Designing a minibinder against a Prevotellaceae immunity protein

The starting design is a minibinder of 72 residues that lays its first helix across a mostly helical face of its target, an Immunity protein 30 domain-containing protein from Prevotellaceae. All structures and effects on binding described here are computed rather than measured.

Target sequence: MDKIAEIKKEIEIIDTVDDSNISDLEALCEDIIELNNEGWDTAILMDPLFRILEKNPEFDFGMPGQIVHTLEKYYKKGLEQELFKSLNRKPTFYTLWMLNRIINGTSDSKEKECYLEMLRNILQMEIPDYLKEQTQYLINLYL

Starting design: VSDSLLRFAIMVARDNVEDLIKRPGFDEEALMAQLEAIVRFLLENAETEEQEERVREARREIAEGLREAARQ

Here is the predicted structure of the unmutated complex.
């Protein structure tokens, strides 16, 4: 049996995150990190974690919390591609914050310009006003 | 400002300072000036005492981290 496939299924069935299940979700994240540290290819688990963020746009996962912490283990290992897919589906507080961290880690001016254009595209999406505020704040920060 | 933007801006400010202090030769005075500009913006646009206190607490935490890094 594929332990990664079990974890994937357990995450995928979670729609609403609340006080009753957040600890279970965080335990799954710890399992992912342990498997990743053991050398397993856990990259397929990024997508269901991003979908948790998208399904729970107003839940306070922390500053930044275990989900984001787990996802950031994939920095330069596939994170960027999955983050951009998530942002194109449904920007959230946390995925905008993760984009900021990627911009901060970028020294290439052409790559940075691409991220700024991505922020401008996000601003044009049909998203709640608070996300427009956050997106505009990031644009202004990097002008 | 909304509570959402305030929380977002605080998280961004903390991360930007944390990333830059890891670089050798960072400019403490420039980073402190950036922090103070963000804090001034947030305080000028704070709508509640709770928002003001959150900004001041974040400033204390971030500024202390910056000063600690500068002593290295």
């Amino acid at each position: 049996m594929d332990k990664i496939a079990e974890i994937k299924k357990e995450i995928e069935i979670i729609d609403t995150v609340d006080d009753s299940n957040i600890s279970d979700l965080e335990a799954l994240c710890e399992d992912i990190i342990e498997l990743n540290n053991e050398g397993w290819d856990t990259a397929i688990l990024m997508d269901p974690l991003f979908r948790i963020l998208e399904k729970n746009p107003e839940f306070d996962f922390g500053m930044p919390g275990q989900i984001v912490h787990t996802l950031e283990k994939y920095y330069k290992k596939g994170l960027e591609q999955e983050l951009f897919k998530s942002l194109n589906r449904k920007p959230t507080f946390y995925t905008l914050w993760m984009l900021n961290r990627i911009i901060n880690g970028t020294s290439d001016s052409k790559e940075k310009e691409c991220y700024l254009e991505m922020l401008r595209n996000i601003l044009q999406m049909e998203i709640p006003d608070y996300l427009k505020e956050q997106t505009q704040y990031l644009i202004n920060l990097y002008l | 400002v909304s509570d959402s933007l305030l929380r977002f801006a605080i998280m961004v400010a903390r991360d930007n300072v944390e990333d830059l202090i890891k670089r050798p030769g960072f400019d403490e005075e420039a980073l402190m000036a950036q922090l103070e500009a963000i804090v001034r913006f947030l305080l000028e646009n704070a709508e509640t005492e709770e928002q003001e206190e959150r900004v001041r607490e974040a400033r204390r935490e971030i500024a202390e981290g910056l000063r600690e890094a500068a002593r290295q």

Residues cited with numbers of 60 or above are the target's, and the rest are the binder's. The binder's F8 sits in a largely hydrophobic pocket, flanked by L5, M11 and V12. Around them, R7 forms a salt bridge with the target's D60, and D15 forms another with R101. Each mutant is made from the parent, the best design so far, and compared with it.

Problem: F8 rests against the target's F93, L96, W97, Q134, Y137 and L138. What does F8S do?

Solution: It is predicted to weaken binding greatly, and the parent stays. No reliable pose emerges, probably because a small, polar serine leaves the pocket unfilled.

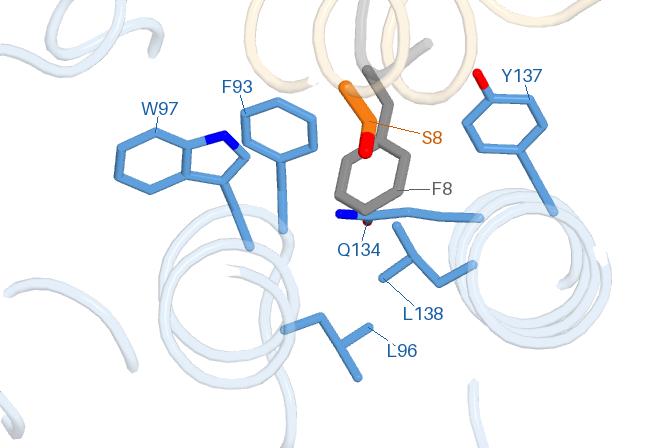
F8S, with the old side chain in gray, the new in orange, and target F93, L96, W97, Q134, Y137 and L138 in blue. Dashes in these pictures mark polar contacts in a single prediction; a bond that most other predictions lack is treated as absent in the text.

Problem: M11 lies against the target's M63, F93 and W97. How does M11Y fare?

Solution: Predicted affinity is essentially unchanged, so methionine remains. Tyrosine meets the same residues, suggesting that this patch accepts a ring without rewarding it.

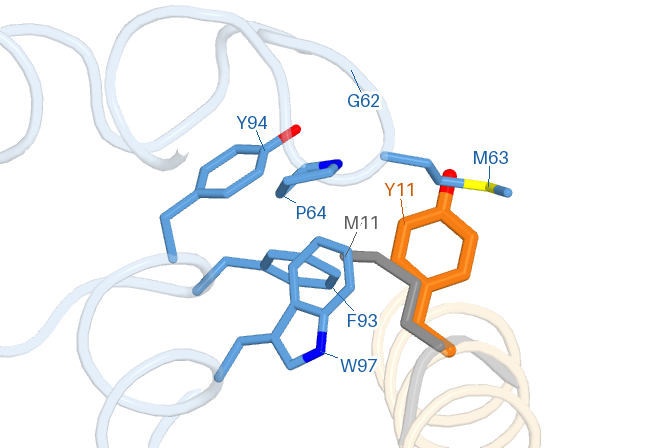
M11Y beside target M63, F93 and W97.

Problem: N16 hydrogen-bonds to the target's N100 and N104, while F26, in a binder loop, has no lasting contact. What follows from N16L with F26R?

Solution: The modelled interface improves, and this mutant becomes the parent. L16 only grazes N104, R26 finds no steady partner, and V12 eases away from N100. These contacts do not explain the gain, and neither edit can be credited alone.

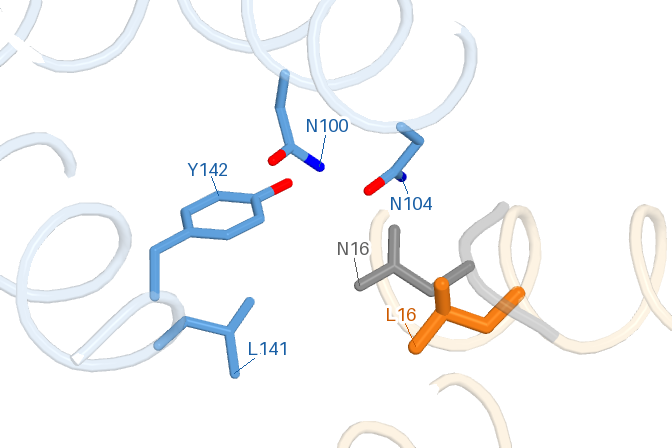
N16L near target N100, N104, L141 and Y142.

Problem: V12 now just brushes the target's W97, N100 and L141. What happens with V12L?

Solution: Predicted binding holds level, and valine is retained. Leucine reaches N100, Y137 and L138, but F8 loses its contact with Y137, so the changes may cancel.

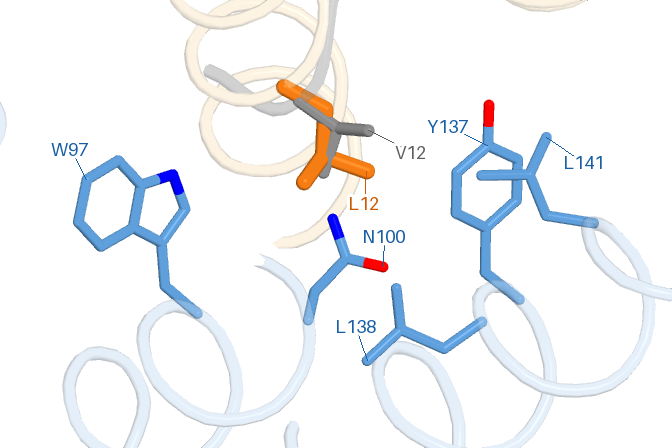
V12L among target W97, N100, Y137, L138 and L141.

Problem: S2 hydrogen-bonds to the target's E133, and M11 contacts M63, F93 and W97. What do S2N and M11I do together?

Solution: They are predicted to impair binding and are dropped. Both new residues keep the old partners, leaving the cause unclear. Branched isoleucine may fit less comfortably, but the edit at position 2 could equally be responsible.

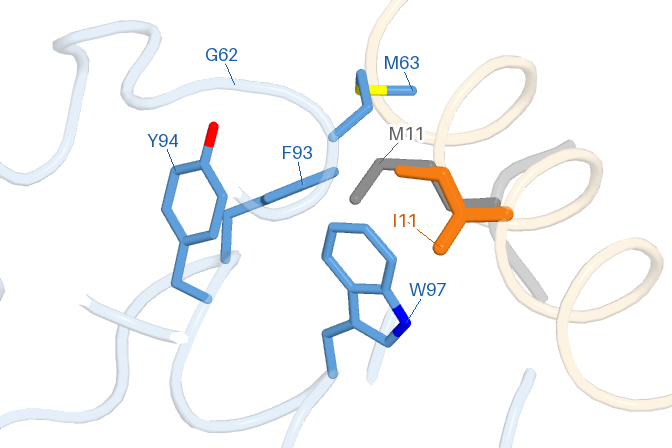
M11I beside target M63, F93 and W97.

Problem: D15 lies against the target's W97 and R101, with a hydrogen bond to the first and a salt bridge to the second. What comes of D15V?

Solution: Predicted affinity is lower, so the parent stands. Valine still touches both residues but makes neither polar interaction, which suggests that a purely hydrophobic side chain suits this spot poorly.

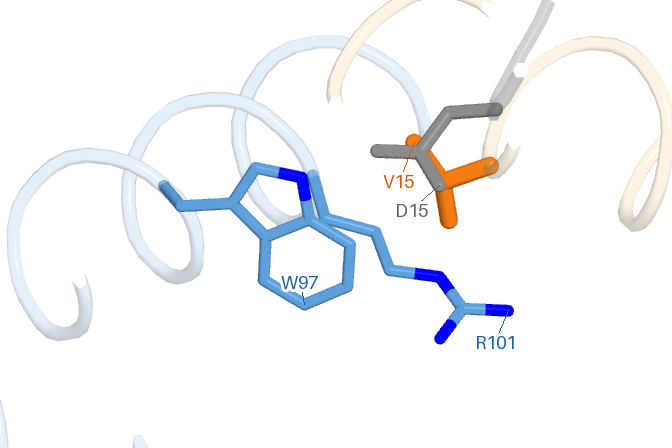
D15V with target W97 and R101.

Problem: S2 bonds to the target's E133, while L5 leans on E133, Q134 and Y137. How does a mutant with S2H and L5H compare?

Solution: The modelled interface deteriorates, and neither edit is kept. H2 has no stable contact, H5 retains only E133, and S4 slips off Y130. This end of the helix appears to loosen, though either edit could be the cause.

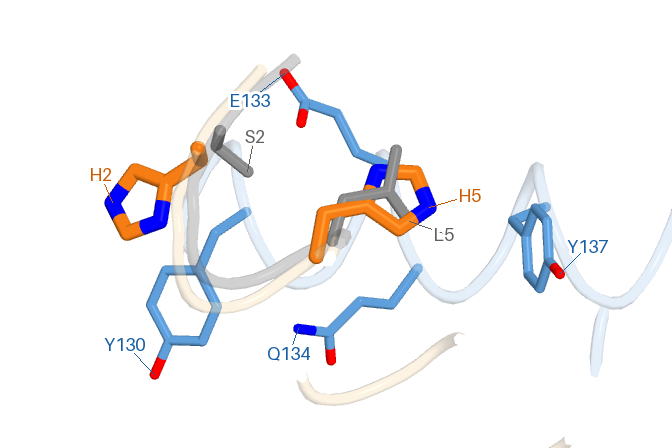
S2H and L5H near target Y130, E133, Q134 and Y137.

Problem: The parent's D15 still bonds to the target's W97 and pairs with R101. What about D15S?

Solution: This edit is predicted to strengthen binding and is carried forward. Serine stays against W97 and R101 without the salt bridge. Meanwhile, M11 gains contact with P64 and a backbone hydrogen bond to W97, and R7 bonds to the backbone of G62. A small, neutral, polar residue may let the helix settle better than aspartate or valine does.

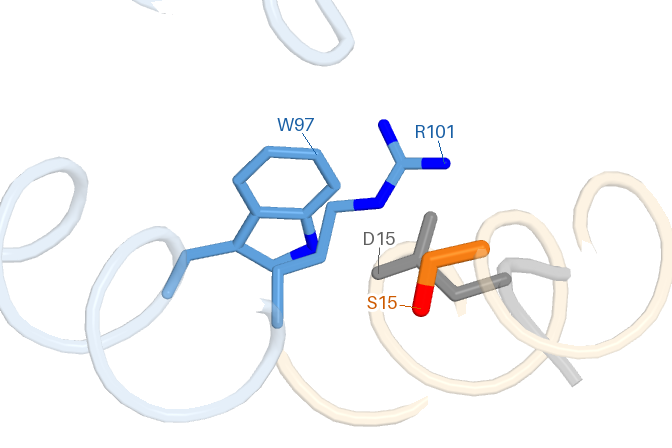
D15S with target W97 and R101.

Problem: The binder's E18 forms a salt bridge with the target's R101. What does reversing its charge with E18K do?

Solution: Predicted affinity hardly moves, and glutamate stays. Lysine makes no persistent contact, so this particular bridge seems to contribute little.

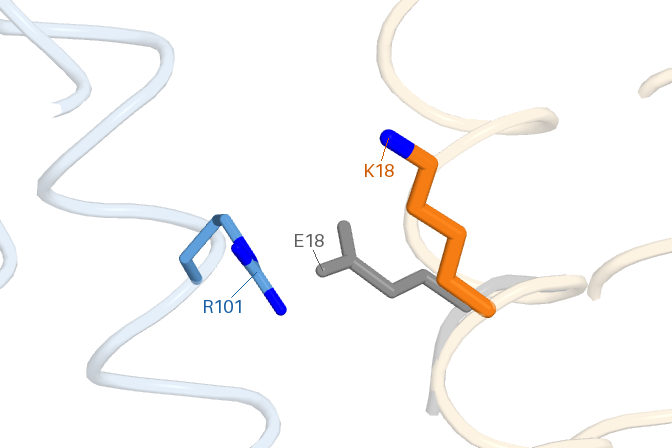
E18K near target R101.

Problem: L16 only skims the target's N104. What happens when L16N restores the original residue?

Solution: The reversal is predicted to boost binding, giving a new parent. N16 hydrogen-bonds to N100 and Y142 and rests on N104. V12 regains N100 and S15 bonds to W97, although the E18 bridge is lost. An amide, able to donate and accept hydrogen bonds, plausibly suits this polar patch. The earlier gain with leucine came alongside F26R and with D15 present, so the comparisons differ.

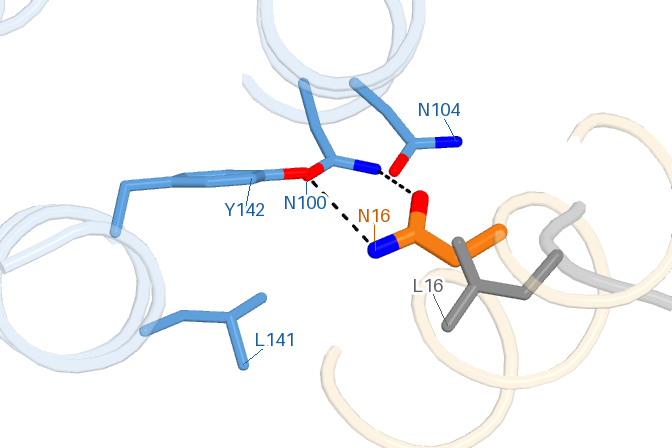
L16N near target N100, N104, L141 and Y142.

Problem: The binder's D19 makes a salt bridge with the target's R101. How does D19N fare?

Solution: It is predicted to diminish binding and is set aside. Asparagine hydrogen-bonds to R101 and N104, while S15 switches its hydrogen bond from W97 to R101. The neutral bonds apparently cannot replace the charge pair.

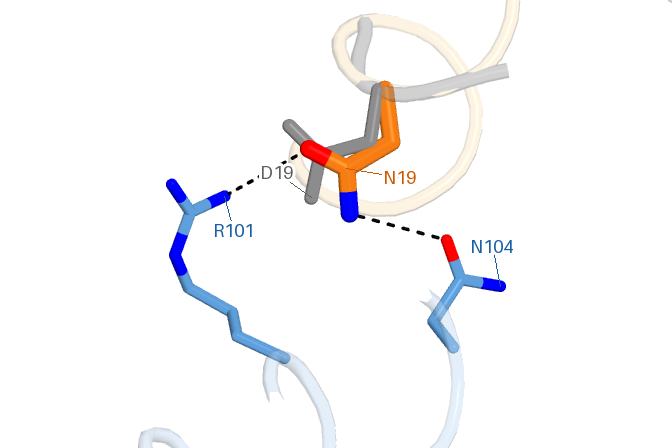
D19N with target R101 and N104.

Problem: F8 occupies the pocket lined by the target's F93, L96, W97, Q134, Y137 and L138, and V12 touches N100 and L138. What results from F8Y with V12E?

Solution: Predicted affinity is far lower, and the parent is unchanged. Y8 loses L96, while E12 leaves L138, meets W97 and hydrogen-bonds to N100 and Y137. Both S4 and L5 lose their hold on Q134. Burying a hydroxyl and a charge in hydrophobic surroundings is probably costly, though their shares cannot be separated.

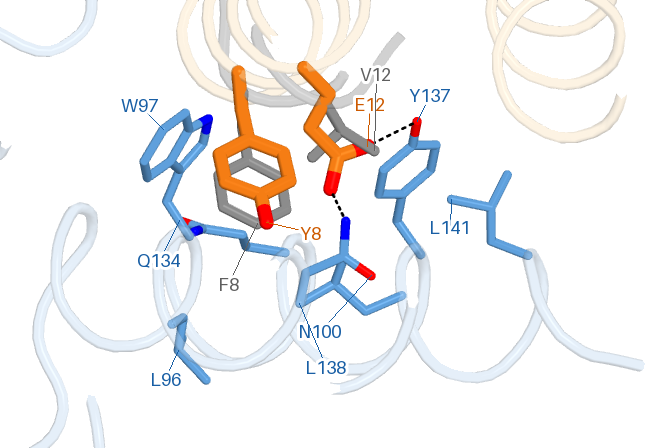
F8Y and V12E among target L96, W97, N100, Y137 and L138.

Problem: S15 hydrogen-bonds to the target's W97 and nestles against W97 and R101. What does S15D do in this parent?

Solution: The modelled interface deteriorates sharply, so serine stays. Aspartate keeps those contacts and adds a salt bridge to R101, but D19 loses its own bridge and M11 its backbone bond to W97. The added charge seems to come at its neighbors' expense.

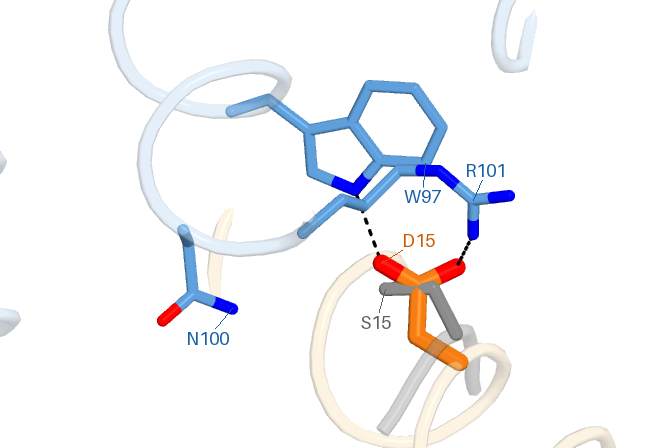
S15D beside target W97, N100 and R101.

Problem: D19 pairs with the target's R101, and I38, on the binder's second helix, lightly touches Y137. What is the effect of D19S with I38L?

Solution: The pair is predicted to weaken binding and is discarded. S19 scarcely reaches R101 and N104, L38 has no regular contact, and S15 loses its bond to W97. Losing the charge at position 19 is a likely cause, as with D19N, but I38L may contribute.

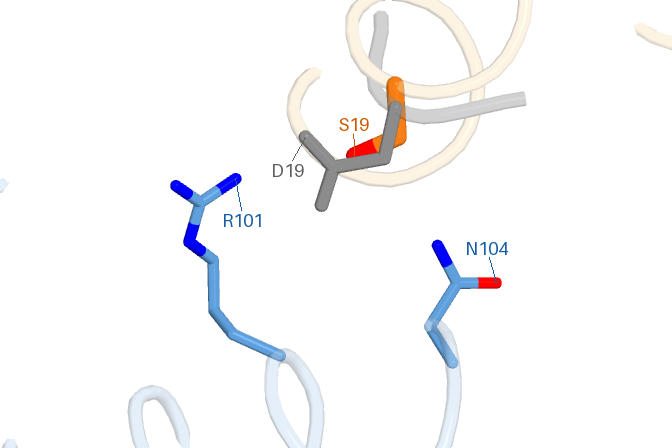
D19S with target R101 and N104.

Problem: S4 touches the target's Y130 and hydrogen-bonds to Q134, while R26 has no steady partner. How do S4M and R26F fare together?

Solution: Predicted affinity is higher, and both edits enter the parent. M4 gives up the hydrogen bond and lies against F93 and Y130, while F26 remains without a partner. Elsewhere, I38 meets L141, and K22 comes near the similarly charged R101. Methionine's flexible, nonpolar chain plausibly suits the aromatic rings, though its effect is not isolated.

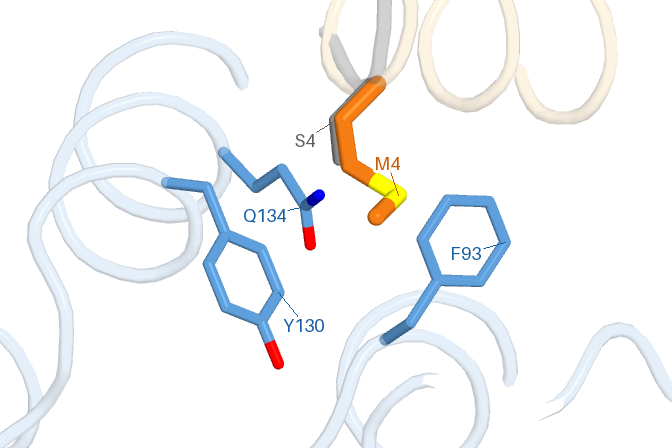
S4M beside target F93, Y130 and Q134.

Problem: S2, just ahead of the binder's first helix, hydrogen-bonds to the target's E133. What does S2Y do?

Solution: It is predicted to impair binding severely, and serine is kept. Tyrosine finds no lasting contact, and farther along V12 loses N100 and N16 loses N104. Trading the short hydrogen-bonding side chain for a bulky ring may shift the whole helix.

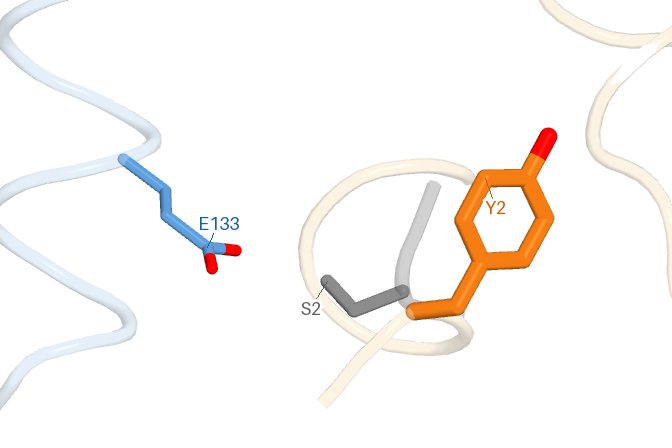
S2Y near target E133.

Problem: I10 has no consistent target contact, while N16 hydrogen-bonds to N100 and Y142 and, through its backbone, to N104. What follows from I10F with N16H?

Solution: This mutant has much lower predicted affinity and is not adopted. F10 makes no steady contact. H16 still bonds to N100 and Y142 and presses against N104, L141 and Y142, but its backbone bond is gone, as is the bond from S15 to W97. The larger ring may crowd the site, although these contacts do not settle which edit is responsible.

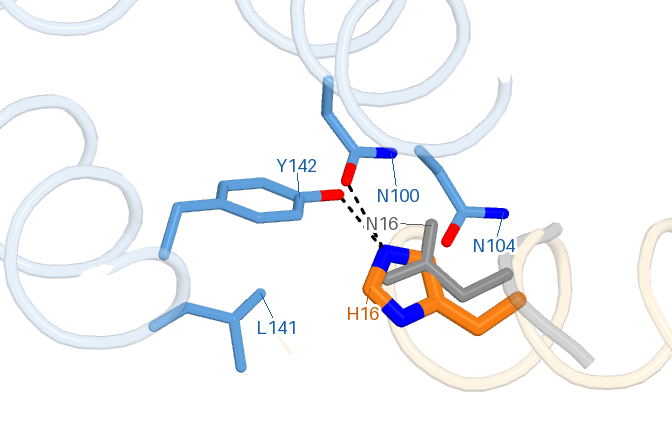
N16H among target N100, N104, L141 and Y142.

Problem: M4 rests on the target's F93 and Y130, and L5 on E133, Q134 and Y137. What happens with M4Q and L5R?

Solution: Together they are predicted to diminish binding, so the parent stands. Q4 keeps methionine's partners, but R5 merely brushes E133, forming no salt bridge, and N16 loses N104. The loss of nonpolar packing at this end is a reasonable explanation.

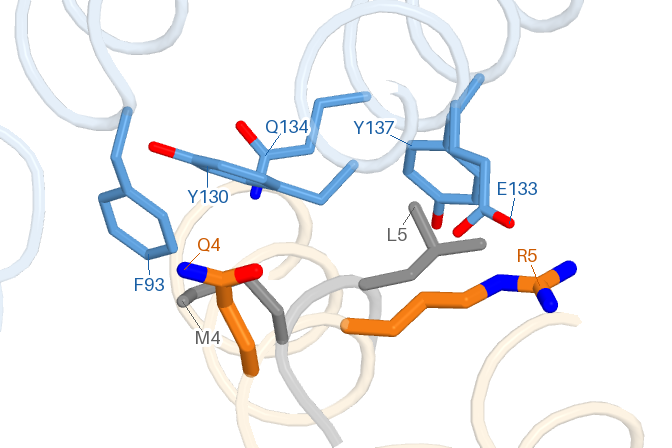
M4Q and L5R near target F93, Y130, E133, Q134 and Y137.

Problem: With M4 and F26 in place, S15 still bonds to the target's W97 and touches R101. How does S15D fare here?

Solution: It is again predicted to weaken binding greatly, and is rejected. Aspartate bridges to R101 but makes no hydrogen bond to W97, and N16 loses its links to N104 and Y142. The lost contacts differ from before, yet both cases suggest that aspartate here disturbs the surrounding polar network.

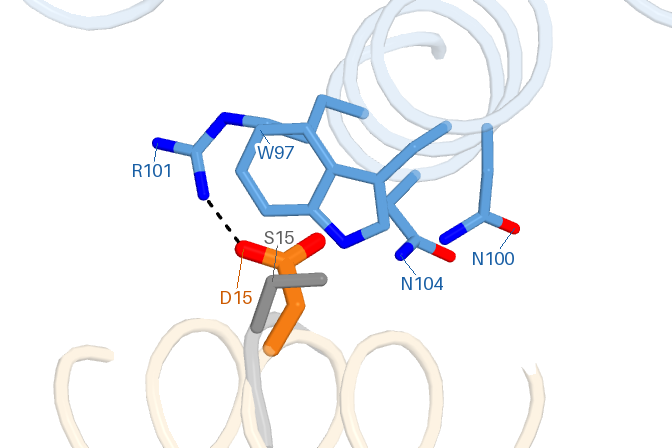
S15D beside target W97, N100, R101 and N104.

The best design overall is the parent produced by S4M and R26F. Because positions 16 and 26 have reverted, it differs from the start only by S4M and D15S. Its predicted affinity is far higher than the starting design's, and its interface is modelled with confidence.

Final design: VSDMLLRFAIMVARSNVEDLIKRPGFDEEALMAQLEAIVRFLLENAETEEQEERVREARREIAEGLREAARQ

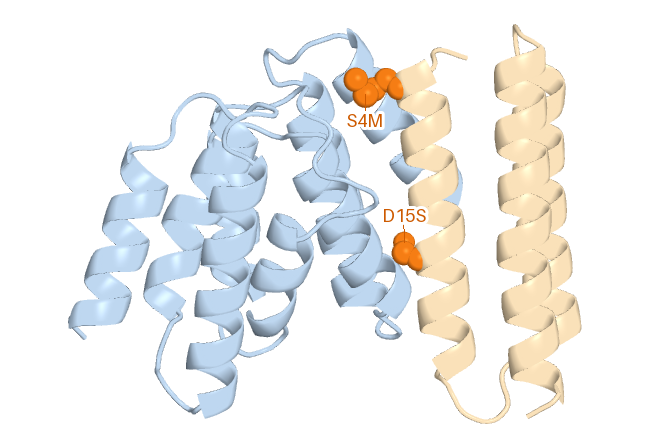
The final complex, with the target in pale blue, the binder in pale orange, and the changed side chains M4 and S15 as orange spheres.

What does this target want from a binder? The predictions favor a helix with a hydrophobic center: F8 in the pocket around the target's F93, L96, W97 and L138, methionine or tyrosine at binder position 11, and valine or leucine at 12. Near the start of the helix, they favor a small S2 bonded to E133, with nonpolar M4 and L5 against the target's aromatic rings. R7 pairs with D60, although no edit tests it.

Farther along, the predictions favor specific polar residues: a small, neutral serine at 15 beside W97, asparagine at 16 for N100, N104 and Y142, and aspartate at 19 to pair with R101. They disfavor serine at 8, tyrosine at 2, aspartate or valine at 15, and loss of the charge at 19. Judging from the paired edits, they also disfavor making the hydrophobic face more polar.